Biochemist: The target is an RHS repeat domain-containing protein from Gammaproteobacteria, or possibly one domain of it.

Target sequence: NGLIQQETGFDGQRTAYVYDLNGNLQEKTEYGDDGSQLVTCYERDHAGRLVRKTLPNSSVVDYAYDRQGNLLSVDDSLVQTRGVTDQ

Starting minibinder: MERIYEAKTSKEAEKILKKILGKEDPKALNKLAAILELMGDLKDSNGDAPILKRIANKLNRIIKKRFPKSKYDINVEIVDRKFKIIVREKKQ

Here is the predicted structure of the unmutated complex.
């Protein structure tokens, strides 16, 4: 398959990716120079659309879509998120 | 005249768009940043390709709607897991 399992970015940052059985991104781990691991988790609805991202600090970003599949809102629950993509 | 910029990350893409569009509408820029971040998260997944294209189209429509006085037409897409930002000067 064409799925990237690990990547080194422009700044030398190593990132690892875990995918579900459908090839959708499920988990991302960013490795620090000090050996730290920052894990981001991704949740999807029954249509396979990304609806929630959980950041390493446990803050949550929620994504909402209209019935046609257009992005409606982005909501960050720990930072008192704004609907930056609606209207 | 057309210029093409590449960015591996949403942060790089955001910096490029801010330089081209300016800082006059910070609410619009925050919208673009949030969408770019989502695109950055999705571009490394094959299963997200149809949704990613739709989100990119939304981004491009927001740029056109919120920056109508810009002298540039801007189109952002994902190619080979990178942001490709195409900038053309508008014809009058």
């Amino acid at each position: 398959n064409g799925l990237i399992q690990q990547e080194t970015g422009f700044d030398g940052q190593r990132t690892a990716y875990v995918y579900d059985l459908n090839g959708n991104l499920q988990e991302k781990t960013e490795y620090g120079d000090d050996g730290s691991q920052l894990v981001t988790c991704y949740e999807r609805d029954h249509a396979g659309r990304l609806v929630r991202k959980t950041l390493p600090n446990s803050s949550v970003v929620d994504y909402a879509y209209d019935r046609q599949g257009n992005l409606l809102s982005v909501d960050d629950s720990l930072v008192q998120t704004r609907g930056v993509t609606d209207q | 005249m057309e210029r093409i910029y590449e960015a591996k990350t949403s942060k790089e893409a955001e910096k490029i768009l801010k330089k081209i569009l300016g800082k006059e509408d910070p609410k619009a820029l925050n919208k673009l940043a949030a969408i770019l971040e989502l695109m950055g998260d999705l571009k490394d997944s094959n299963g997200d390709a149809p949704i990613l294209k739709r989100i990119a189209n939304k981004l491009n429509r927001i740029i056109k709607k919120r920056f109508p006085k810009s002298k540039y037409d801007i189109n952002v897409e994902i190619v080979d897991r990178k942001f490709k930002i195409i900038v053309r000067e508008k014809k009058q």

What is the site like?

Structural biologist: Its strands and loops present hydrophobic residues, including L50, Y63 and L71, along with basic K28, R44 and K53. The binder faces them mainly with helices 2 and 3 and the loop between. All structures and binding effects here are computed, and none has been tested experimentally.

Biochemist: Binder loop residue S45 rests on target L25 and hydrogen-bonds to the backbone of G23 and L25. After S45H, how well does this binder bind?

Structural biologist: Probably less well than before. The mutant has no reliable pose, but a ring may be too large where serine sits against the target backbone.

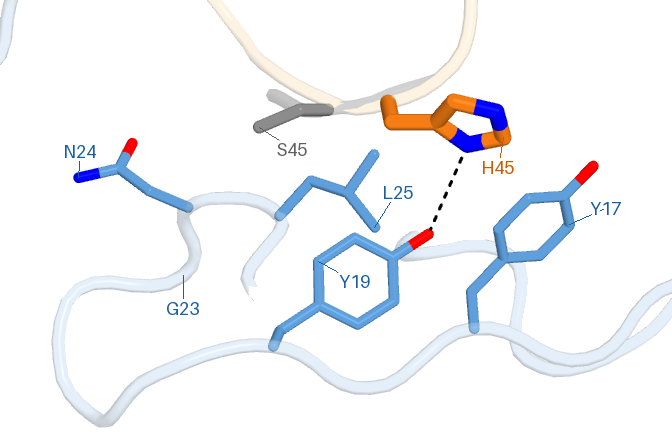
S45H is shown with the old side chain gray, the new one orange, and target Y17, Y19, G23, N24 and L25 blue. Each close-up shows one of several predicted models, with close polar atoms joined by dashes; some don't hold up in repeat predictions, and the text doesn't count them.

Biochemist: K65, in binder helix 3, only grazes target Q87. What would you expect K65R to do to the strength of binding?

Structural biologist: Probably nothing. Arginine forms a salt bridge with target D86, but such a peripheral pair may add little. The parent sequence stays.

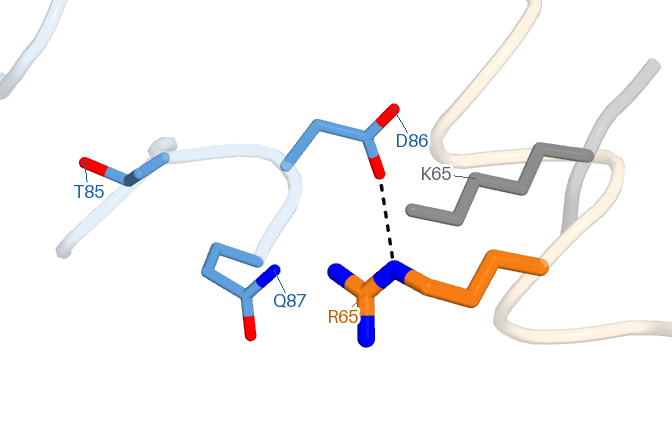
K65R is shown with target T85, D86 and Q87.

Biochemist: D41, in binder helix 2, forms salt bridges with target K28 and K53 and a hydrogen bond with Y42. Does a D41F mutant that also has S45Q, beside target L25, hold on more tightly?

Structural biologist: Seemingly not; its predicted grip loosens, and its placement is uncertain. Losing the charge pairs could explain that, though either change may contribute.

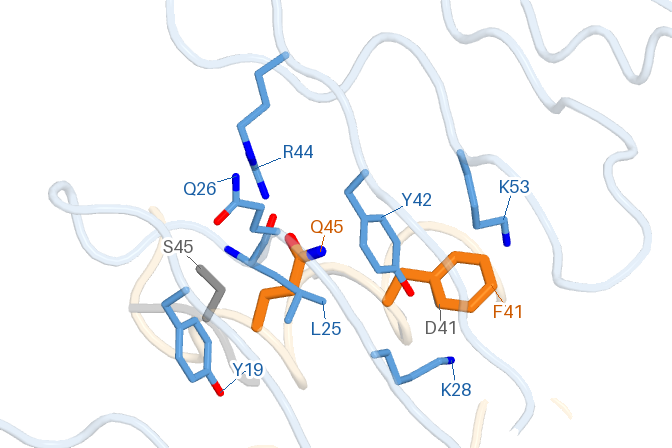
D41F and S45Q are laid onto the parent's pose near target L25, K28, Y42 and K53.

Biochemist: Binder loop residue R81 touches target I4 and hydrogen-bonds to the G2 backbone. How well does it bind after R81K?

Structural biologist: Probably about as well as before, so the change is not kept. Lysine finds no lasting partner, and binder N46 and I51 leave target L3 and R49. Preserving the positive charge may be enough here.

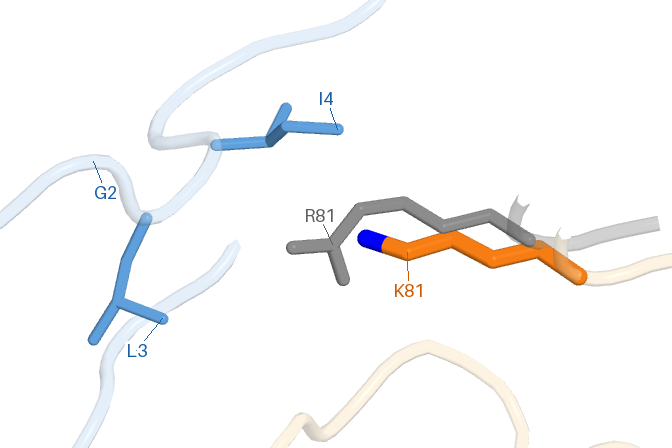
R81K is shown with target G2, L3 and I4.

Biochemist: In the binder's loop, S45 meets the target backbone and D48 pairs with target R44. What should S45L with D48M do to binding?

Structural biologist: Probably weaken it. No dependable pose emerges. Neither hydrophobic side chain can replace those polar interactions, which is a plausible cause, but their effects cannot be separated.

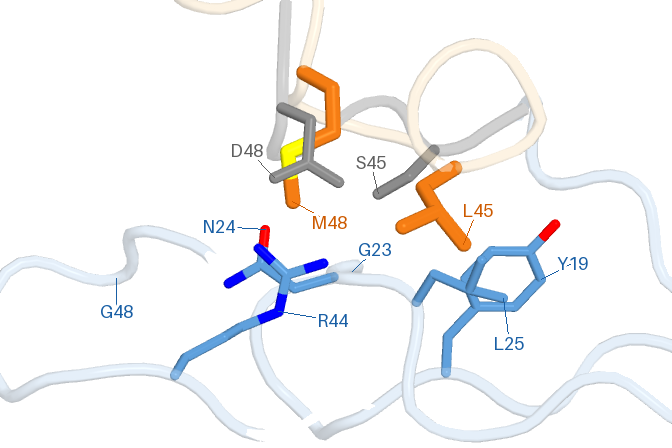
S45L and D48M are laid onto the parent's pose near target G23, L25 and R44.

Biochemist: In binder helix 2, N30 brushes target V84, and L38 nestles against target Y63 and L71. Do N30E and L38F together tighten the hold?

Structural biologist: Seemingly not; the modelled grip loosens. The new contacts are uncertain. Phenylalanine might crowd a space that suits leucine, though N30E could also matter.

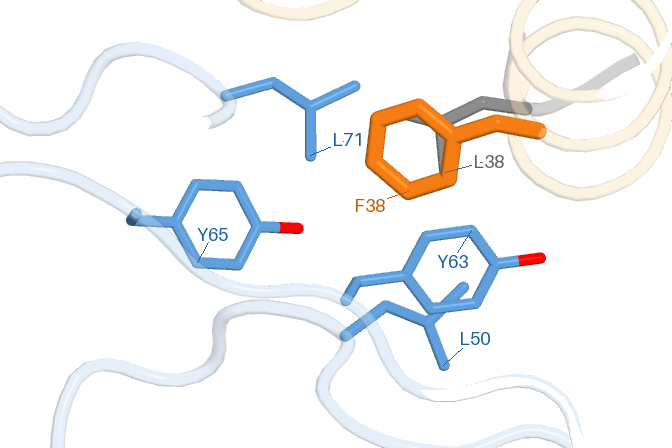
L38F is shown with target L50, Y63, Y65 and L71.

Biochemist: In binder helix 3, I51 lies against target R49, while K65 skims target Q87. After I51L with K65R, how well does it bind?

Structural biologist: Probably better than before, and this becomes the parent sequence. L51 touches target Y65 as well as R49, binder I55 gains contact with target L71, and R65 has no steady partner. Since K65R alone made little difference, leucine is the likelier cause, perhaps because its shape fits the hydrophobic surface better.

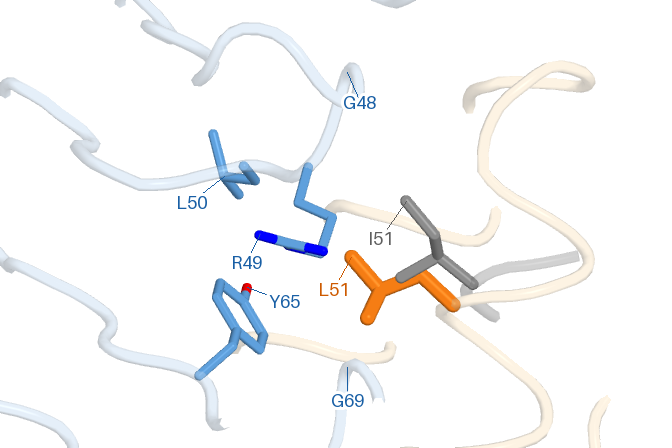
I51L is shown with target R49, L50 and Y65.

Biochemist: Binder R81 now just leans on target I4. What would you expect from R81W?

Structural biologist: Probably weaker binding. There is no trustworthy pose to inspect, but lysine was tolerated, so lost charge or added bulk may be responsible.

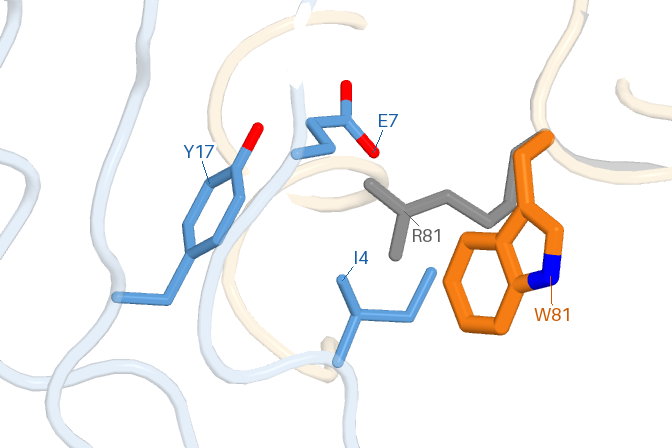
R81W is laid onto the parent's pose near target I4, E7 and Y17.

Biochemist: Binder loop residue G47 lightly touches target G23 and N24. Does G47D, combined with R81Q at the contact with target I4, hold on more tightly?

Structural biologist: Seemingly not; its predicted grip loosens. D47 only grazes target N22 and N24, Q81 has no stable contact, and binder N46 leaves target L3. Losing glycine's flexibility or arginine's charge could be the cost.

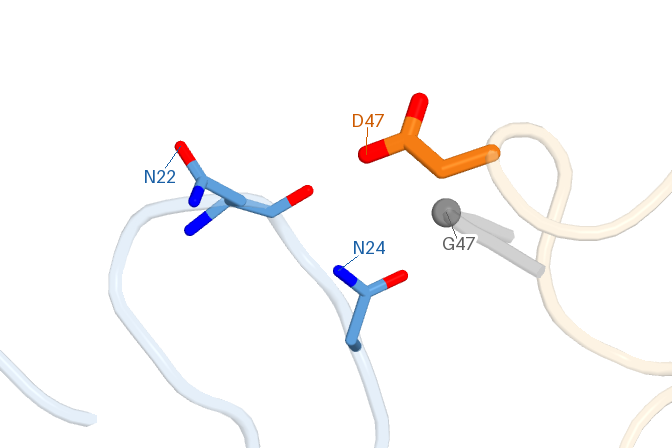
G47D is shown with target N22 and N24.

Biochemist: In binder helix 2, E37 forms a salt bridge with target K53, and L38 sits on target Y63 and L71. How well does it bind after E37D with L38F?

Structural biologist: Probably far less well, with no convincing pose. The shorter acid may struggle to reach the lysine, and the ring may not fit. Both mutants containing L38F fare poorly, but neither isolates it.

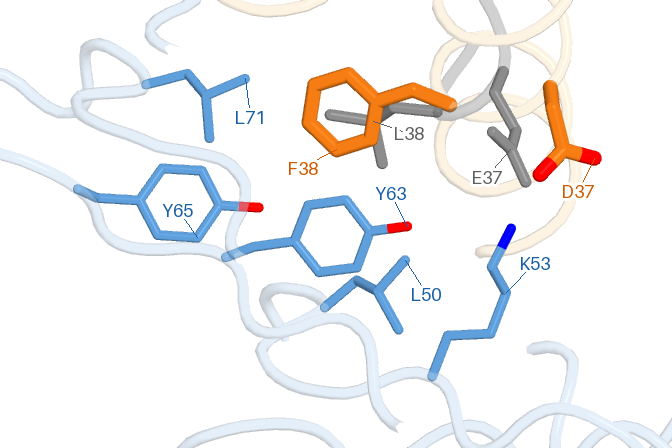
L38F and E37D are shown with target K53, Y63 and L71.

Biochemist: K58, in binder helix 3, touches target L71 and hydrogen-bonds to its backbone. What might K58Q do to binding?

Structural biologist: Probably strengthen it, so it joins the parent sequence. Glutamine keeps those interactions and also touches target N70. Binder R61 gains a hydrogen bond to that asparagine, while binder K31 and D41 settle against target V84 and K53. A neutral amide may suit this uncharged loop segment better than lysine.

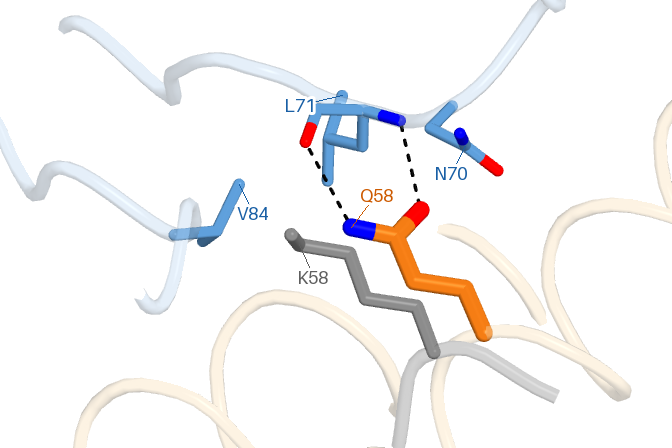
K58Q is shown with target N70, L71 and V84.

Biochemist: I35, in binder helix 2, touches target V84. Binder R81 now contacts target I4, pairs with E7 and hydrogen-bonds to Y17. Does the mutant with I35Y and R81V hold on more tightly?

Structural biologist: Seemingly not; its computed grip loosens greatly. Y35 touches target V84 and L71, bonding to the latter's backbone, but V81 holds nothing steadily. Binder D41 also shifts its hydrogen bond from target Y42 to Y63. A nudged helix or the missing arginine could be responsible.

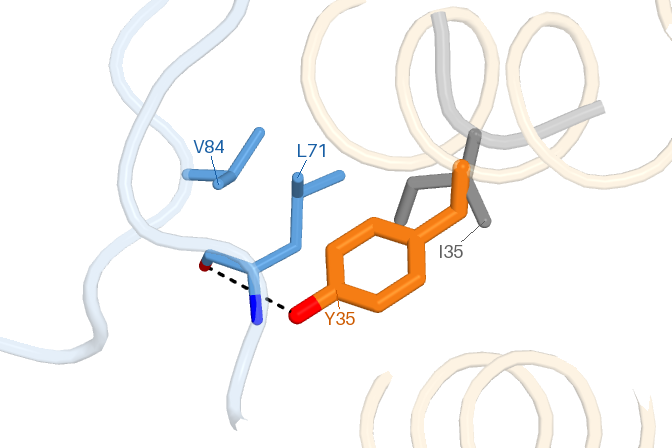
I35Y is shown with target L71 and V84.

Biochemist: Binder R65 currently rests against target D86. After R65Y, how well does it bind?

Structural biologist: Probably about as well as before, and arginine stays. Tyrosine touches target Q87 instead. Lysine, arginine and tyrosine fare similarly, suggesting that this position contributes little.

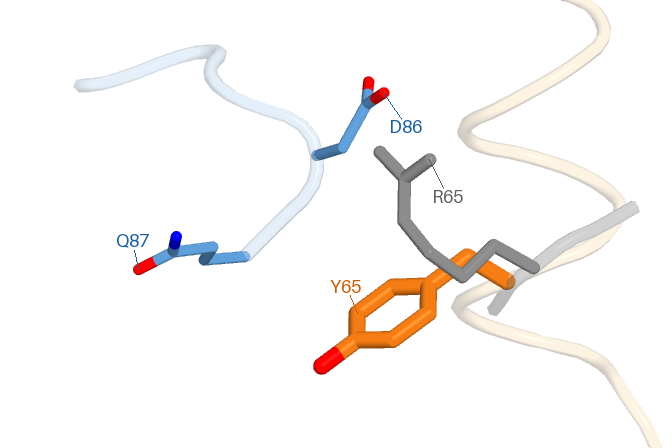
Binder R65Y is shown with target D86 and Q87.

Biochemist: A34, in binder helix 2, sits against target V74, and R81 engages target I4, E7 and Y17. What would A34W with R81F do to binding?

Structural biologist: Probably weaken it greatly. W34 hardly meets target V74, and F81 has no lasting contact. Tryptophan may not fit where alanine does, and phenylalanine cannot form the salt bridge, so either could be costly.

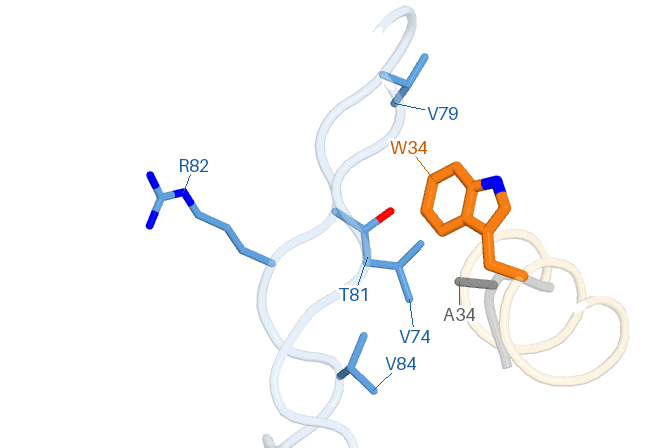
A34W is shown with target V74, R82 and V84.

Biochemist: Binder loop residue N46 touches target L3 and bonds to the N1 backbone, while R66 in helix 3 brushes target D86. Do N46Y and R66E give a tighter hold?

Structural biologist: Seemingly yes, by prediction, and both enter the parent sequence. Y46 hydrogen-bonds to target Q5 and lies against Y19 and G23. The backbones of binder Y46 and G47 also bond to that of target G23. E66 has no steady partner. The ring plausibly anchors the loop, although no mutant separates the changes.

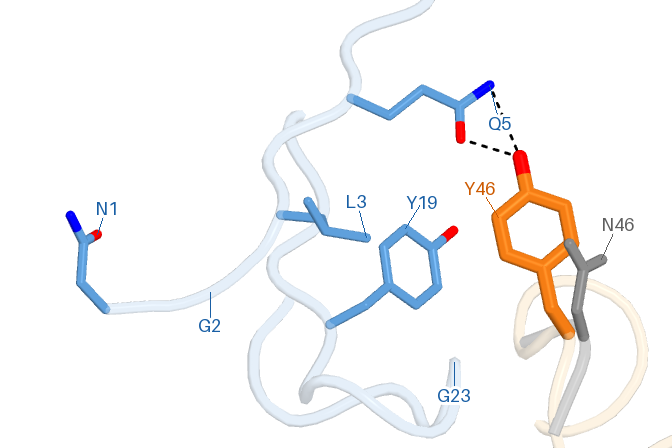
N46Y is shown with target N1, L3, Q5, Y19 and G23.

Biochemist: E12, in binder helix 1, makes no regular target contact, whereas L38 meets target Y63 and L71. How well does it bind after E12I with L38Y?

Structural biologist: Probably far less well. Y38 keeps those neighbors, adds target L50 and hydrogen-bonds to target Y65, but binder L51 loses its contact with that tyrosine. The ring may disrupt nearby packing, consistent with the L38F mutants, though E12I could affect the binder's fold.

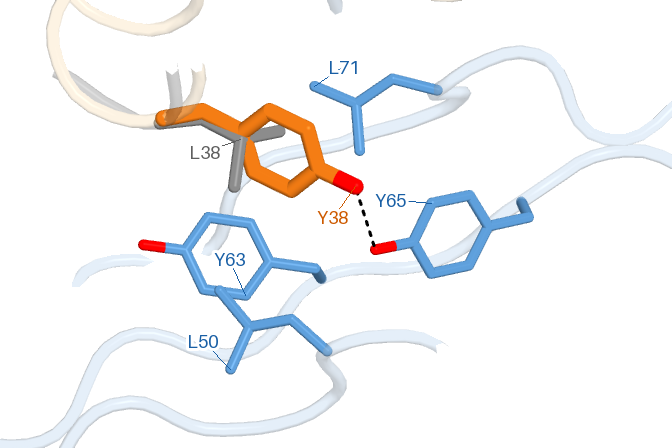
L38Y is shown with target L50, Y63, Y65 and L71.

Biochemist: Binder D41 still pairs with target K28 and K53 and bonds to Y42. Does the mutant with D41F alone hold on more tightly?

Structural biologist: Seemingly not; its predicted grip loosens sharply. Phenylalanine lies against target Y42 and K53 without the salt bridges or hydrogen bond, and binder D44 and Y46 lose hydrogen bonds to the target too. Packing apparently cannot replace a carboxylate between these lysines.

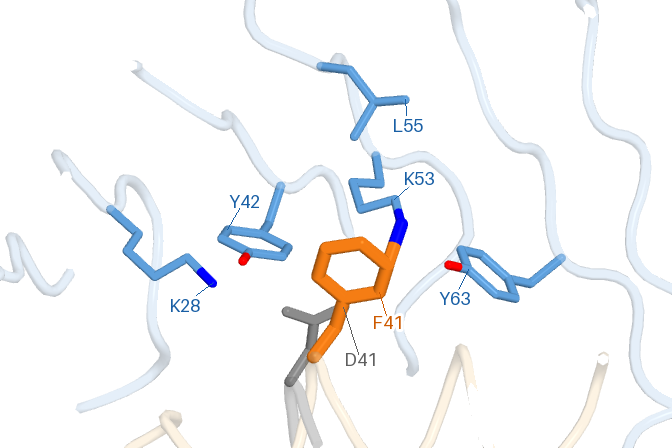
D41F is shown with target K28, Y42 and K53.

Biochemist: Binder G47 shares a backbone hydrogen bond with target G23. R54, in helix 3, bonds to the target Q68 backbone and lies along Q68 and G69. What would you expect G47K with R54N to do to binding?

Structural biologist: Probably weaken it. K47 and N54 bond to the target backbone at N22 and G69, respectively, but binder S45 moves from target L25 to G23, and binder D44 loses its bond to target Y19. The loop may need glycine, or asparagine may cover too little surface.

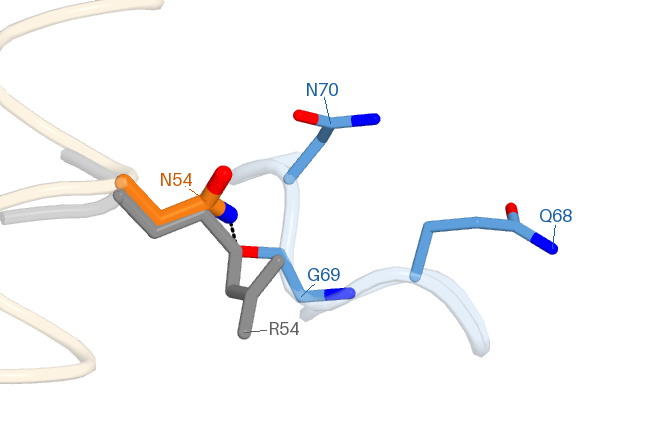
R54N is shown with target Q68, G69 and N70.

Biochemist: Which design comes out best overall?

Structural biologist: The one carrying N46Y, I51L, K58Q, K65R and R66E. It is predicted to bind far better than the start, with a confidently modelled interface.

Its sequence: MERIYEAKTSKEAEKILKKILGKEDPKALNKLAAILELMGDLKDSYGDAPLLKRIANQLNRIIKREFPKSKYDINVEIVDRKFKIIVREKKQ

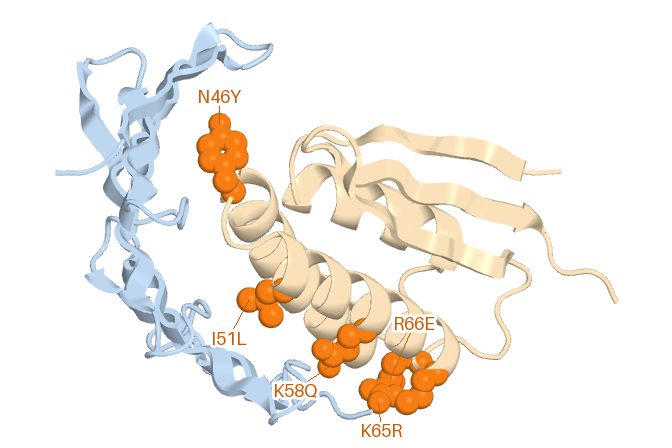
The whole complex is shown with the target pale blue, the binder pale orange and the side chains that differ from the start as orange spheres.

Biochemist: What does this target want from a binder?

Structural biologist: The predictions favor acids facing its basic residues. The clearest case is binder D41, between target K28 and K53. Binder E37 and D48 pair with target K53 and R44, though their importance is inferred from paired changes. On the hydrophobic surface, the models favor leucines at binder positions 38 and 51, with glutamine at 58 against target N70 and L71.

In the binder's loop, they favor a small serine at 45 and probably tyrosine at 46 and glycine at 47, all close to the target backbone. Binder position 81 seems to prefer a positive charge, while 65 is tolerant.

They argue against replacing the binder's D41 with a hydrophobic ring, enlarging S45 or putting tryptophan at 81. With less certainty, because other changes accompany them, they also disfavor aromatic residues at binder positions 34, 35 and 38, even where a ring adds contacts.